Side-chain requirements for a minibinder against a Streptomyces acyl carrier protein

A surface that mixes exposed hydrophobic groups with charged ones poses a chemical problem: a binder must cover the former without stripping water from the latter and leaving them unpaired. The site considered here, on a Streptomyces acyl carrier protein, sets leucine and methionine among carboxylates, hydroxyls and an arginine. Nothing was measured, and every structure and outcome below is a computed prediction.

The target sequence is MNDTTTTLDRLIAVVEALDPQLADADPDATYQALGLDSLTLTEISMRIESDFEVPVDDTEITEEFSLRSTARLVDDKLAHRTKEQ

The starting design, a helical minibinder of 71 residues, is PRRVRRFLRRLSPKNRRRFERYFPSPEILELAEEFLEEIEDEGMSEETVMRVLIRSLFRDYPEAWLRALAR

The two are predicted to dock like this:
């Protein structure tokens, strides 16, 4: 619960830097509904790789994702990385 | 940076702002010029070229990439 909310808050800061209008976006709306283009999805993926130190391929985050589902993907990757150590 | 100037004329206003965010200084603009020289020989879309530029900056100069987003 707290982990997903914290990850979501950090993602909102990332997307605000990429497109300020996304700061007020519904975290459950799809990226397609928010009007994001493919370059923004690439930028989100790269920022996640940098900030959370987990690998994200460009094809993993699609237009059908939302900020919340992206945060869950990140939490999943962090959980798997920690257990492998 | 002659390739950068030509490329910028083709960009949408949104992508021009995106380019200027990632390549804001003369030193970083020279990197873009070098990246564009490596790419120029294809009929790639502006979005594809932008993706390559941004990924190249991230892979080669991640600190400059992160500073671009902080601004």
């Amino acid at each position: 619960m707290n982990d997903t909310t914290t990850t979501l808050d950090r993602l909102i800061a990332v997307v605000e830097a990429l497109d300020p209008q996304l700061a007020d976006a519904d975290p459950d709306a799809t990226y397609q509904a928010l009007g994001l283009d493919s370059l923004t999805l690439t930028e989100i993926s790269m920022r996640i790789e940098s900030d959370f130190e987990v690998p994200v391929d460009d094809t993993e985050i699609t237009e059908e994702f939302s900020l919340r589902s992206t945060a869950r993907l990140v939490d999943d990757k962090l959980a798997h990385r920690t257990k492998e150590q | 940076p002659r390739r950068v100037r030509r490329f910028l004329r083709r960009l949408s206003p949104k992508n021009r702002r995106r380019f200027e965010r990632y390549f804001p200084s003369p030193e970083i603009l020279e990197l873009a010029e070098e990246f564009l020289e490596e790419i120029e020989d294809e009929g790639m879309s502006e979005e594809t070229v932008m993706r390559v530029l941004i990924r190249s900056l991230f892979r080669d100069y991640p600190e400059a990439w992160l500073r671009a987003l902080a601004r």

Each variant is made from, and compared with, the best design so far, called the template.

Consider L69E, in binder helix 5. The predicted affinity is raised. Leucine rests against target L18 and R47, whereas glutamate gives up L18 but keeps the R47 contact and adds a salt bridge to it. Binder R21 also trades a hydrogen bond to the backbone of target A17 for a salt bridge with target E43. Better charge pairing probably explains the gain, and L69E enters the template.

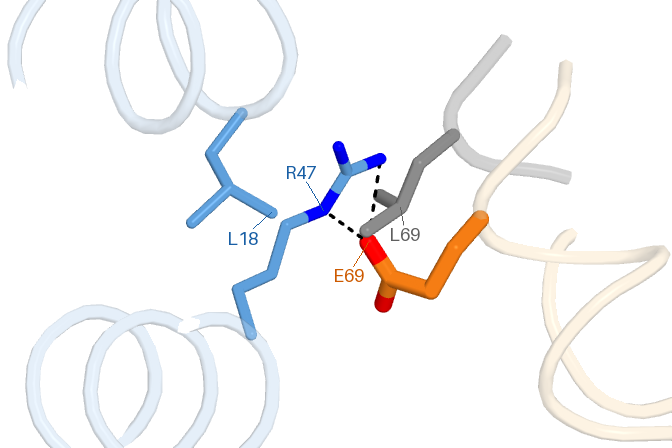
L69E beside target L18 and R47, with the old side chain gray, the new one orange and target residues blue. These views use one predicted model apiece and draw its polar contacts as dashes; the text follows the consensus of the predictions, so the two can differ.

If the binder undergoes R55F, its complex is expected to form less readily. From helix 4, the arginine lies against target M46 and pairs with target E49 and D58. Phenylalanine forms neither salt bridge and only grazes the methionine, so it apparently offers little in return for the lost charge.

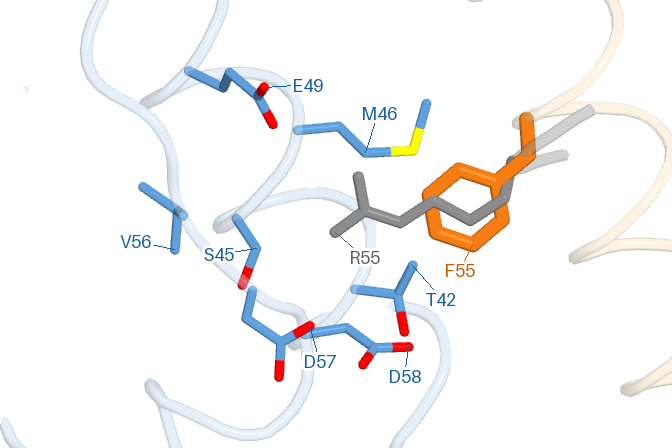
R55F with target M46, E49 and D58.

Y22I renders the binder less potent in the prediction. The helix 2 tyrosine both contacts and hydrogen bonds to target E43, while isoleucine keeps only the contact. The missing hydroxyl is a plausible cause, although other interactions shift too, including loss of the salt bridge from binder R55 to target E49.

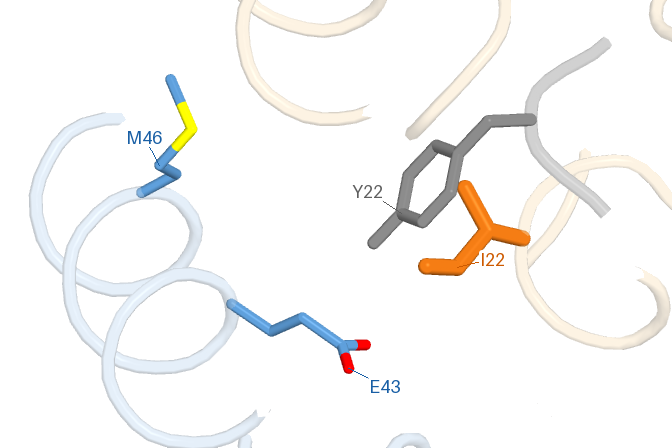
Y22I with target E43 and M46.

In variant E47G, modelled binding is diminished. The binder's glutamate, in helix 4, hydrogen bonds to target S38 and leans on target L39, which glycine scarcely reaches. Glycine may also make the helix less stable.

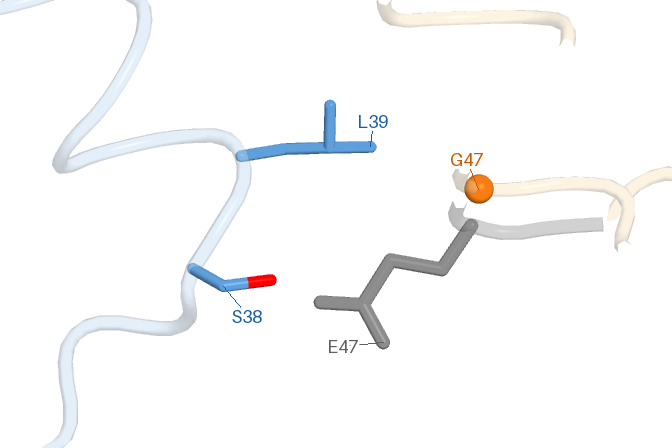
E47G with target S38 and L39.

Consider L66A. The computed affinity is essentially unchanged. This helix 5 leucine only brushes target S50, and alanine makes no lasting contact, which suggests a peripheral position. Binder R21 loses its salt bridge to target E43 at no evident cost. The template keeps L66.

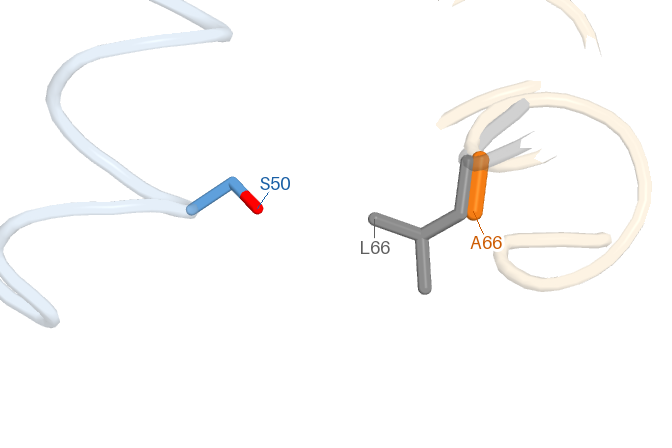
L66A with target S50.

If the binder undergoes Y22F+E69L, the complex is predicted to form far less readily. The substitutions remove the hydroxyl that bonds to target E43 and the carboxylate that pairs with target R47. No reliable bound arrangement emerges, so the new contacts cannot be described, and both losses may contribute.

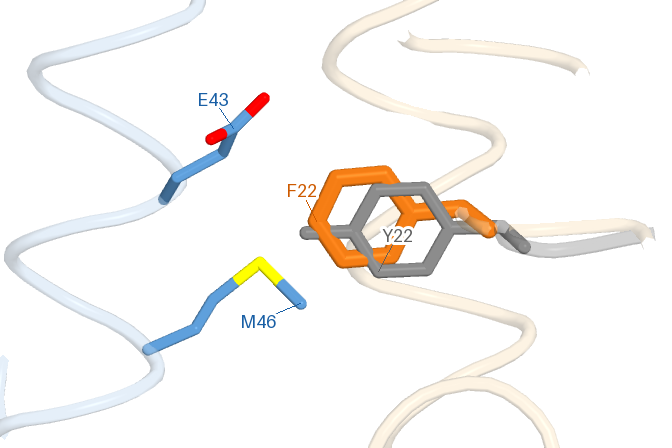
Y22F with target E43 and M46.

R51T makes the binder a much weaker predicted partner. This helix 4 arginine hydrogen bonds to target S38 and T42 while lying across L39 and T42. Threonine retains only a contact with T42, presumably because it is too short to span the same patch.

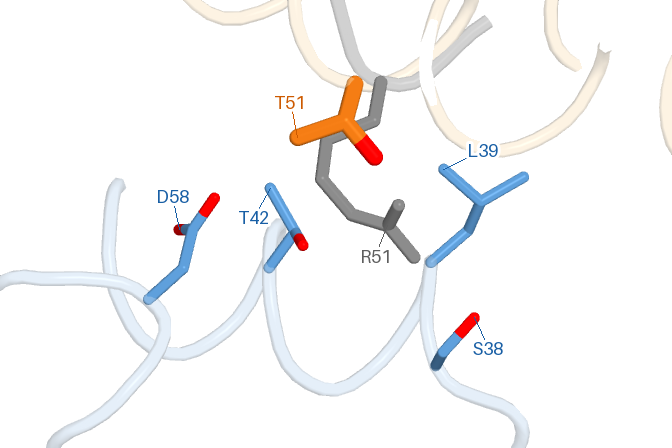
R51T with target S38, L39, T42 and D58.

For variant E47R, computed binding is diminished. The new arginine still touches target L39, but the hydrogen bond to target S38 disappears, and binder R51 loses its own contact with L39. Together with the glycine result, this suggests that the position needs glutamate's hydrogen-bond acceptor and that length alone is insufficient.

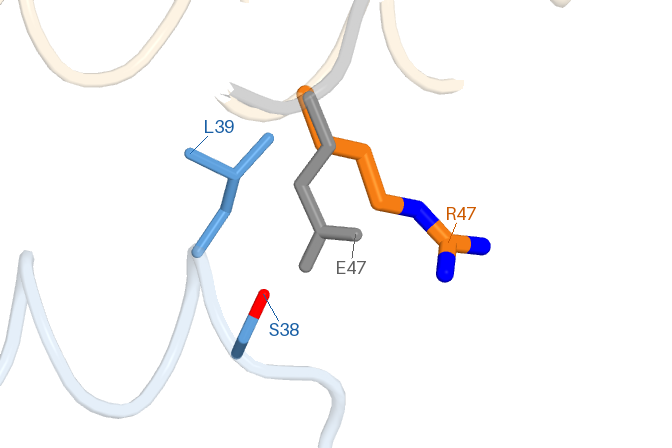
E47R with target S38 and L39.

Consider N15Y+R18V, both in helix 2. The predicted affinity falls sharply. Binder R18 forms salt bridges with target D37 and E43, hydrogen bonds to T40 and lies against L39 and E43, of which valine keeps only the L39 contact. Tyrosine, replacing an asparagine that hardly meets the target, bonds to target D37 and touches L39. Neither these nor new polar contacts from binder E47 and R51 compensate. The lost arginine network is the likely cause, though the pair does not isolate it.

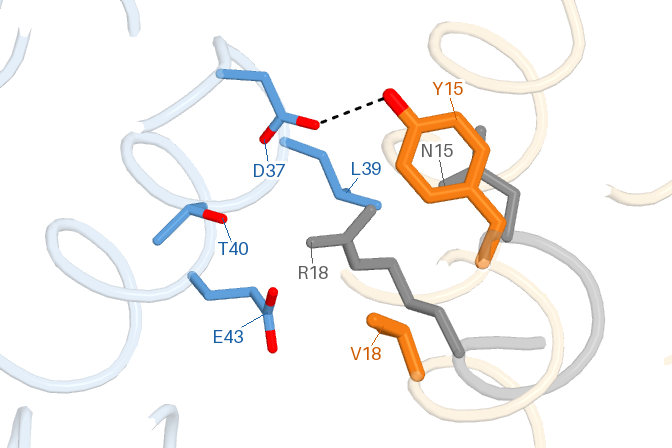
N15Y+R18V with target D37, L39, T40 and E43.

If the binder undergoes R55K, the complex is expected to form about as readily. Lysine keeps the salt bridge to target D58, loses that to E49, and rests on T42 instead of M46. Set beside the phenylalanine result, this suggests that a positive charge reaching target D58 matters more than the exact packing. The template retains R55.

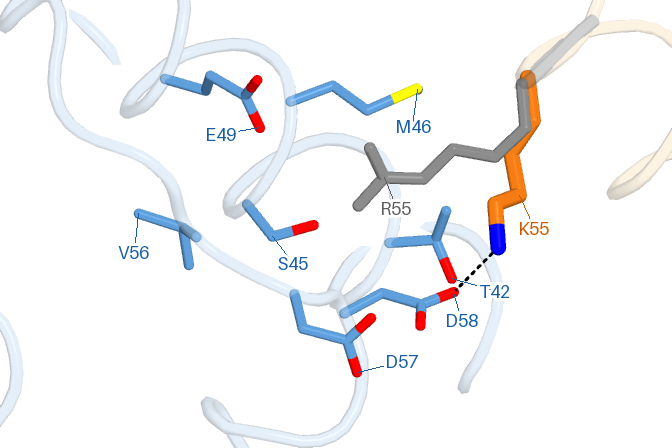
R55K with target T42, M46, E49 and D58.

F58V lowers the binder's predicted potency. The helix 4 phenylalanine covers target M46 and E49, whereas valine reaches only M46, and binder R55 loses its salt bridge with E49. A short side chain seems to leave this part of the site poorly engaged.

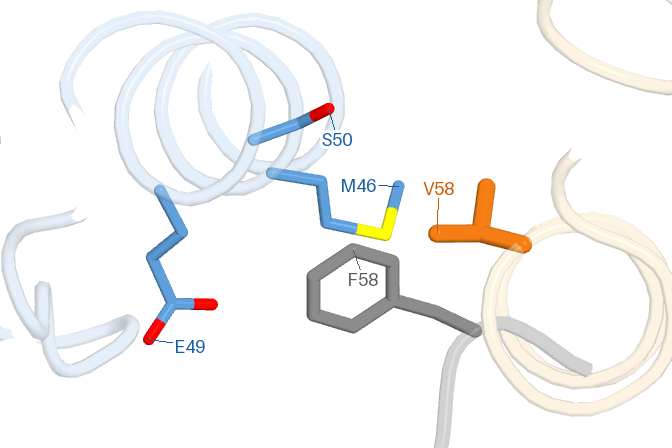
F58V with target M46, E49 and S50.

In variant I54M+F58K, modelled binding is enhanced. Isoleucine, in helix 4, touches only target M46, but the longer, flexible methionine spreads over L39, T42, E43 and M46. Lysine preserves the ring's contact with target M46 and adds a salt bridge to E49. Binder W65 loses contact with target R47, and binder E69 approaches the like-charged target D51. Wider packing, the new ion pair or both may outweigh these costs, and both substitutions join the template.

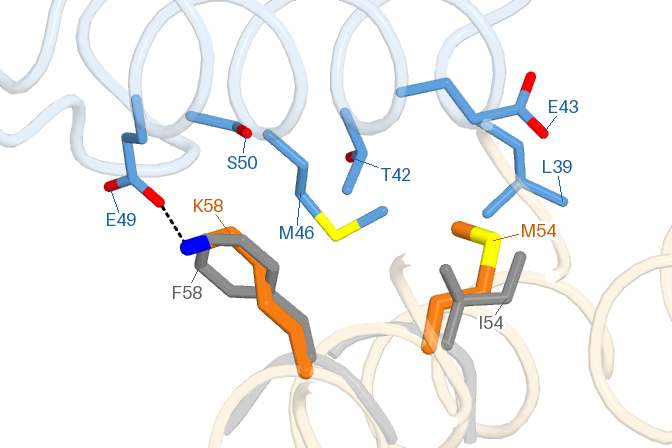
I54M+F58K with target L39, T42, E43, M46 and E49.

Consider R55M+K58W. The computed affinity is greatly lowered. Methionine merely touches target D58, where arginine paired with both E49 and D58 and bonded to the V56 backbone. Tryptophan lies on target M46 and S50 but cannot replace lysine's salt bridge to E49, and binder M54 loses contact with target M46. Removing both positive charges opposite these carboxylates probably accounts for much of the decline.

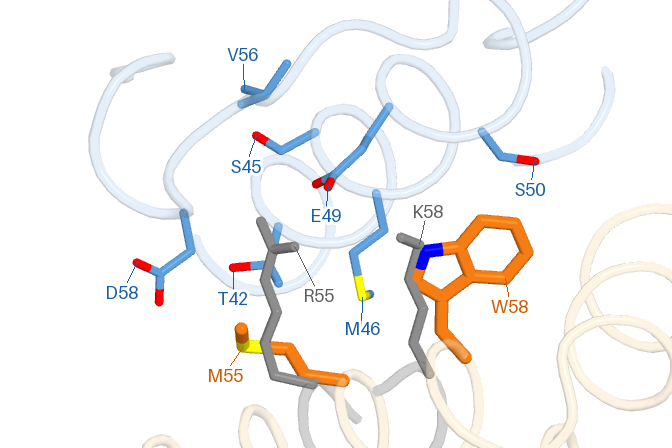
R55M+K58W with target M46, E49, S50, V56 and D58.

If the binder undergoes R18K+R51Q, the complex is predicted to form far less readily. In the template, binder R18 engages target D37, T40 and E43, and binder R51 bonds to target S38 and T42. The variant cannot be placed on the target with confidence. Both replacements lack arginine's reach and its several hydrogen-bond donors, but their separate effects are unknown.

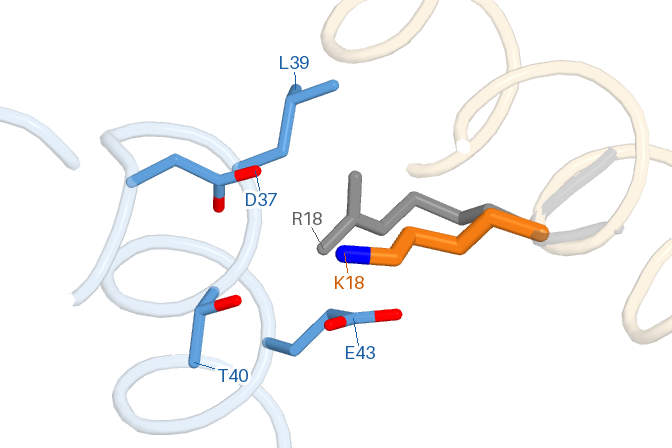
R18K, superimposed on the template's pose, with target D37, L39, T40 and E43.

R51N renders the binder far less potent in the model. Again no dependable pose results, and this time one substitution is responsible. Like threonine, asparagine is polar but short, which supports the inference that the position must reach target S38 and T42 while covering L39.

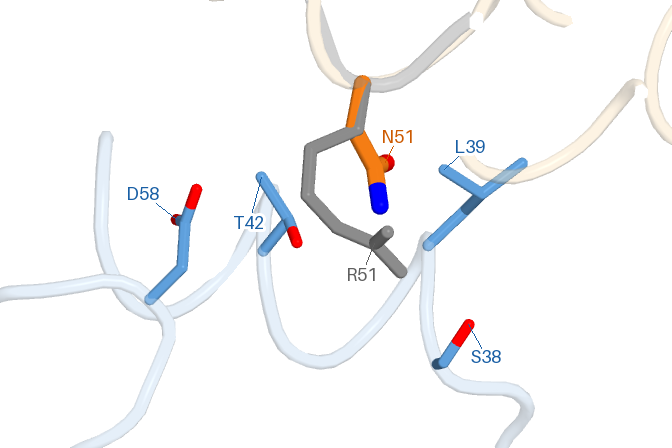
R51N, superimposed on the template's pose, with target S38, L39, T42 and D58.

For variant L29R+W65Y, predicted binding is enhanced. Binder position 29, in helix 3, has no persistent target contact before or after. In helix 5, tyrosine keeps tryptophan's contact with target M46 but not with S50, while binder E69 gains a hydrogen bond to target S50 and loses its salt bridge to target R47. These contacts do not clearly explain the gain, and both substitutions are carried forward.

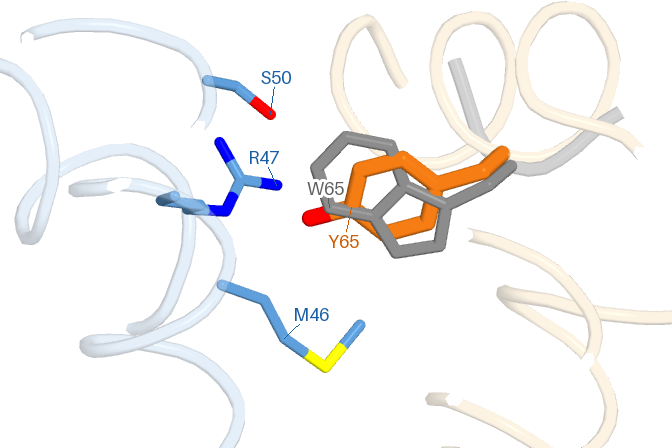
W65Y with target M46, R47 and S50.

Consider E69N. The expected affinity is lowered. Glutamate now makes a backbone hydrogen bond with target R47 and a hydrogen bond to target S50, whereas asparagine only rests against R47. Those bonds appear to be worth more than relief from the nearby negative charge of target D51.

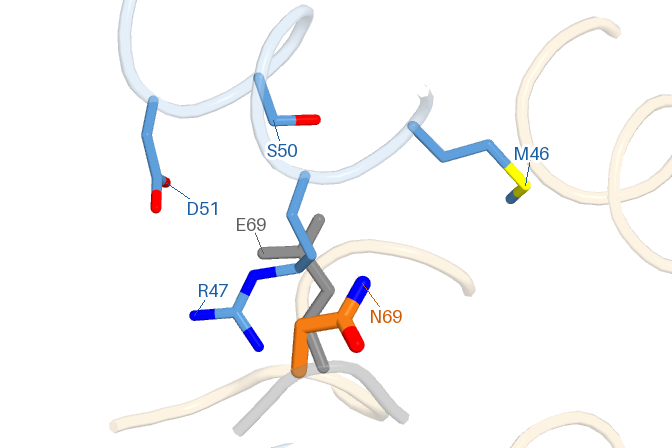
E69N with target R47, S50 and D51.

If the binder undergoes M54W, the modelled complex forms far less readily. Methionine in this template contacts target T42, E43 and M46, and tryptophan exchanges T42 for L39. Binder R18 no longer lies against target E43, nor binder R51 against target L39, suggesting that the bulky ring crowds both arginines.

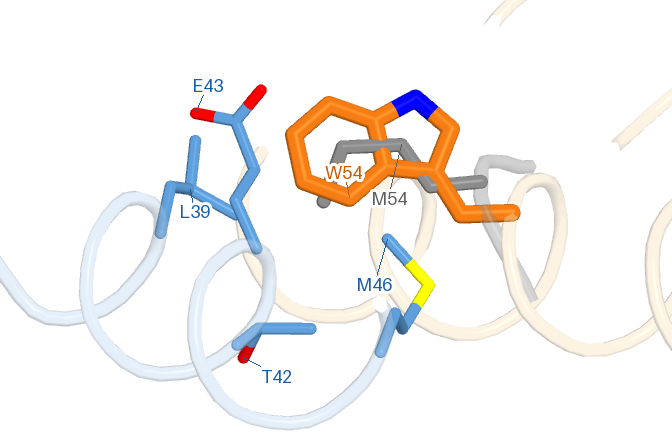
M54W with target L39, T42, E43 and M46.

The best design overall carries L29R+I54M+F58K+W65Y+L69E. It is predicted to bind far better than the starting design, and its interface is modelled with confidence.

Its sequence is PRRVRRFLRRLSPKNRRRFERYFPSPEIRELAEEFLEEIEDEGMSEETVMRVLMRSLKRDYPEAYLRAEAR

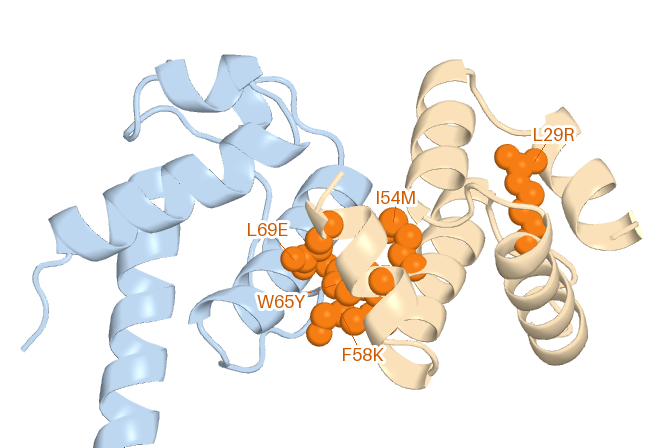
The whole final complex, with the target pale blue, the binder pale orange and side chains that differ from the start as orange spheres.

The predictions favor a binder that covers target L39 and M46 with long side chains while satisfying the polar groups around them. Arginine is preferred at binder position 51, for target S38 and T42, and probably at 18, for target D37, T40 and E43, although the latter was changed only in pairs. Between them, position 54 suits a flexible methionine. Facing target E49 and D58, the favored residues are arginine or lysine at binder position 55 and, alongside M54, lysine at 58. Binder Y22, E47 and E69 supply hydrogen bonds to target E43, S38 and S50 respectively, and binder Y65 helps cover target M46. The predictions disfavor shortening the interface arginines, placing tryptophan at position 54, and exchanging a charged or hydrogen-bonding partner for a purely hydrophobic one.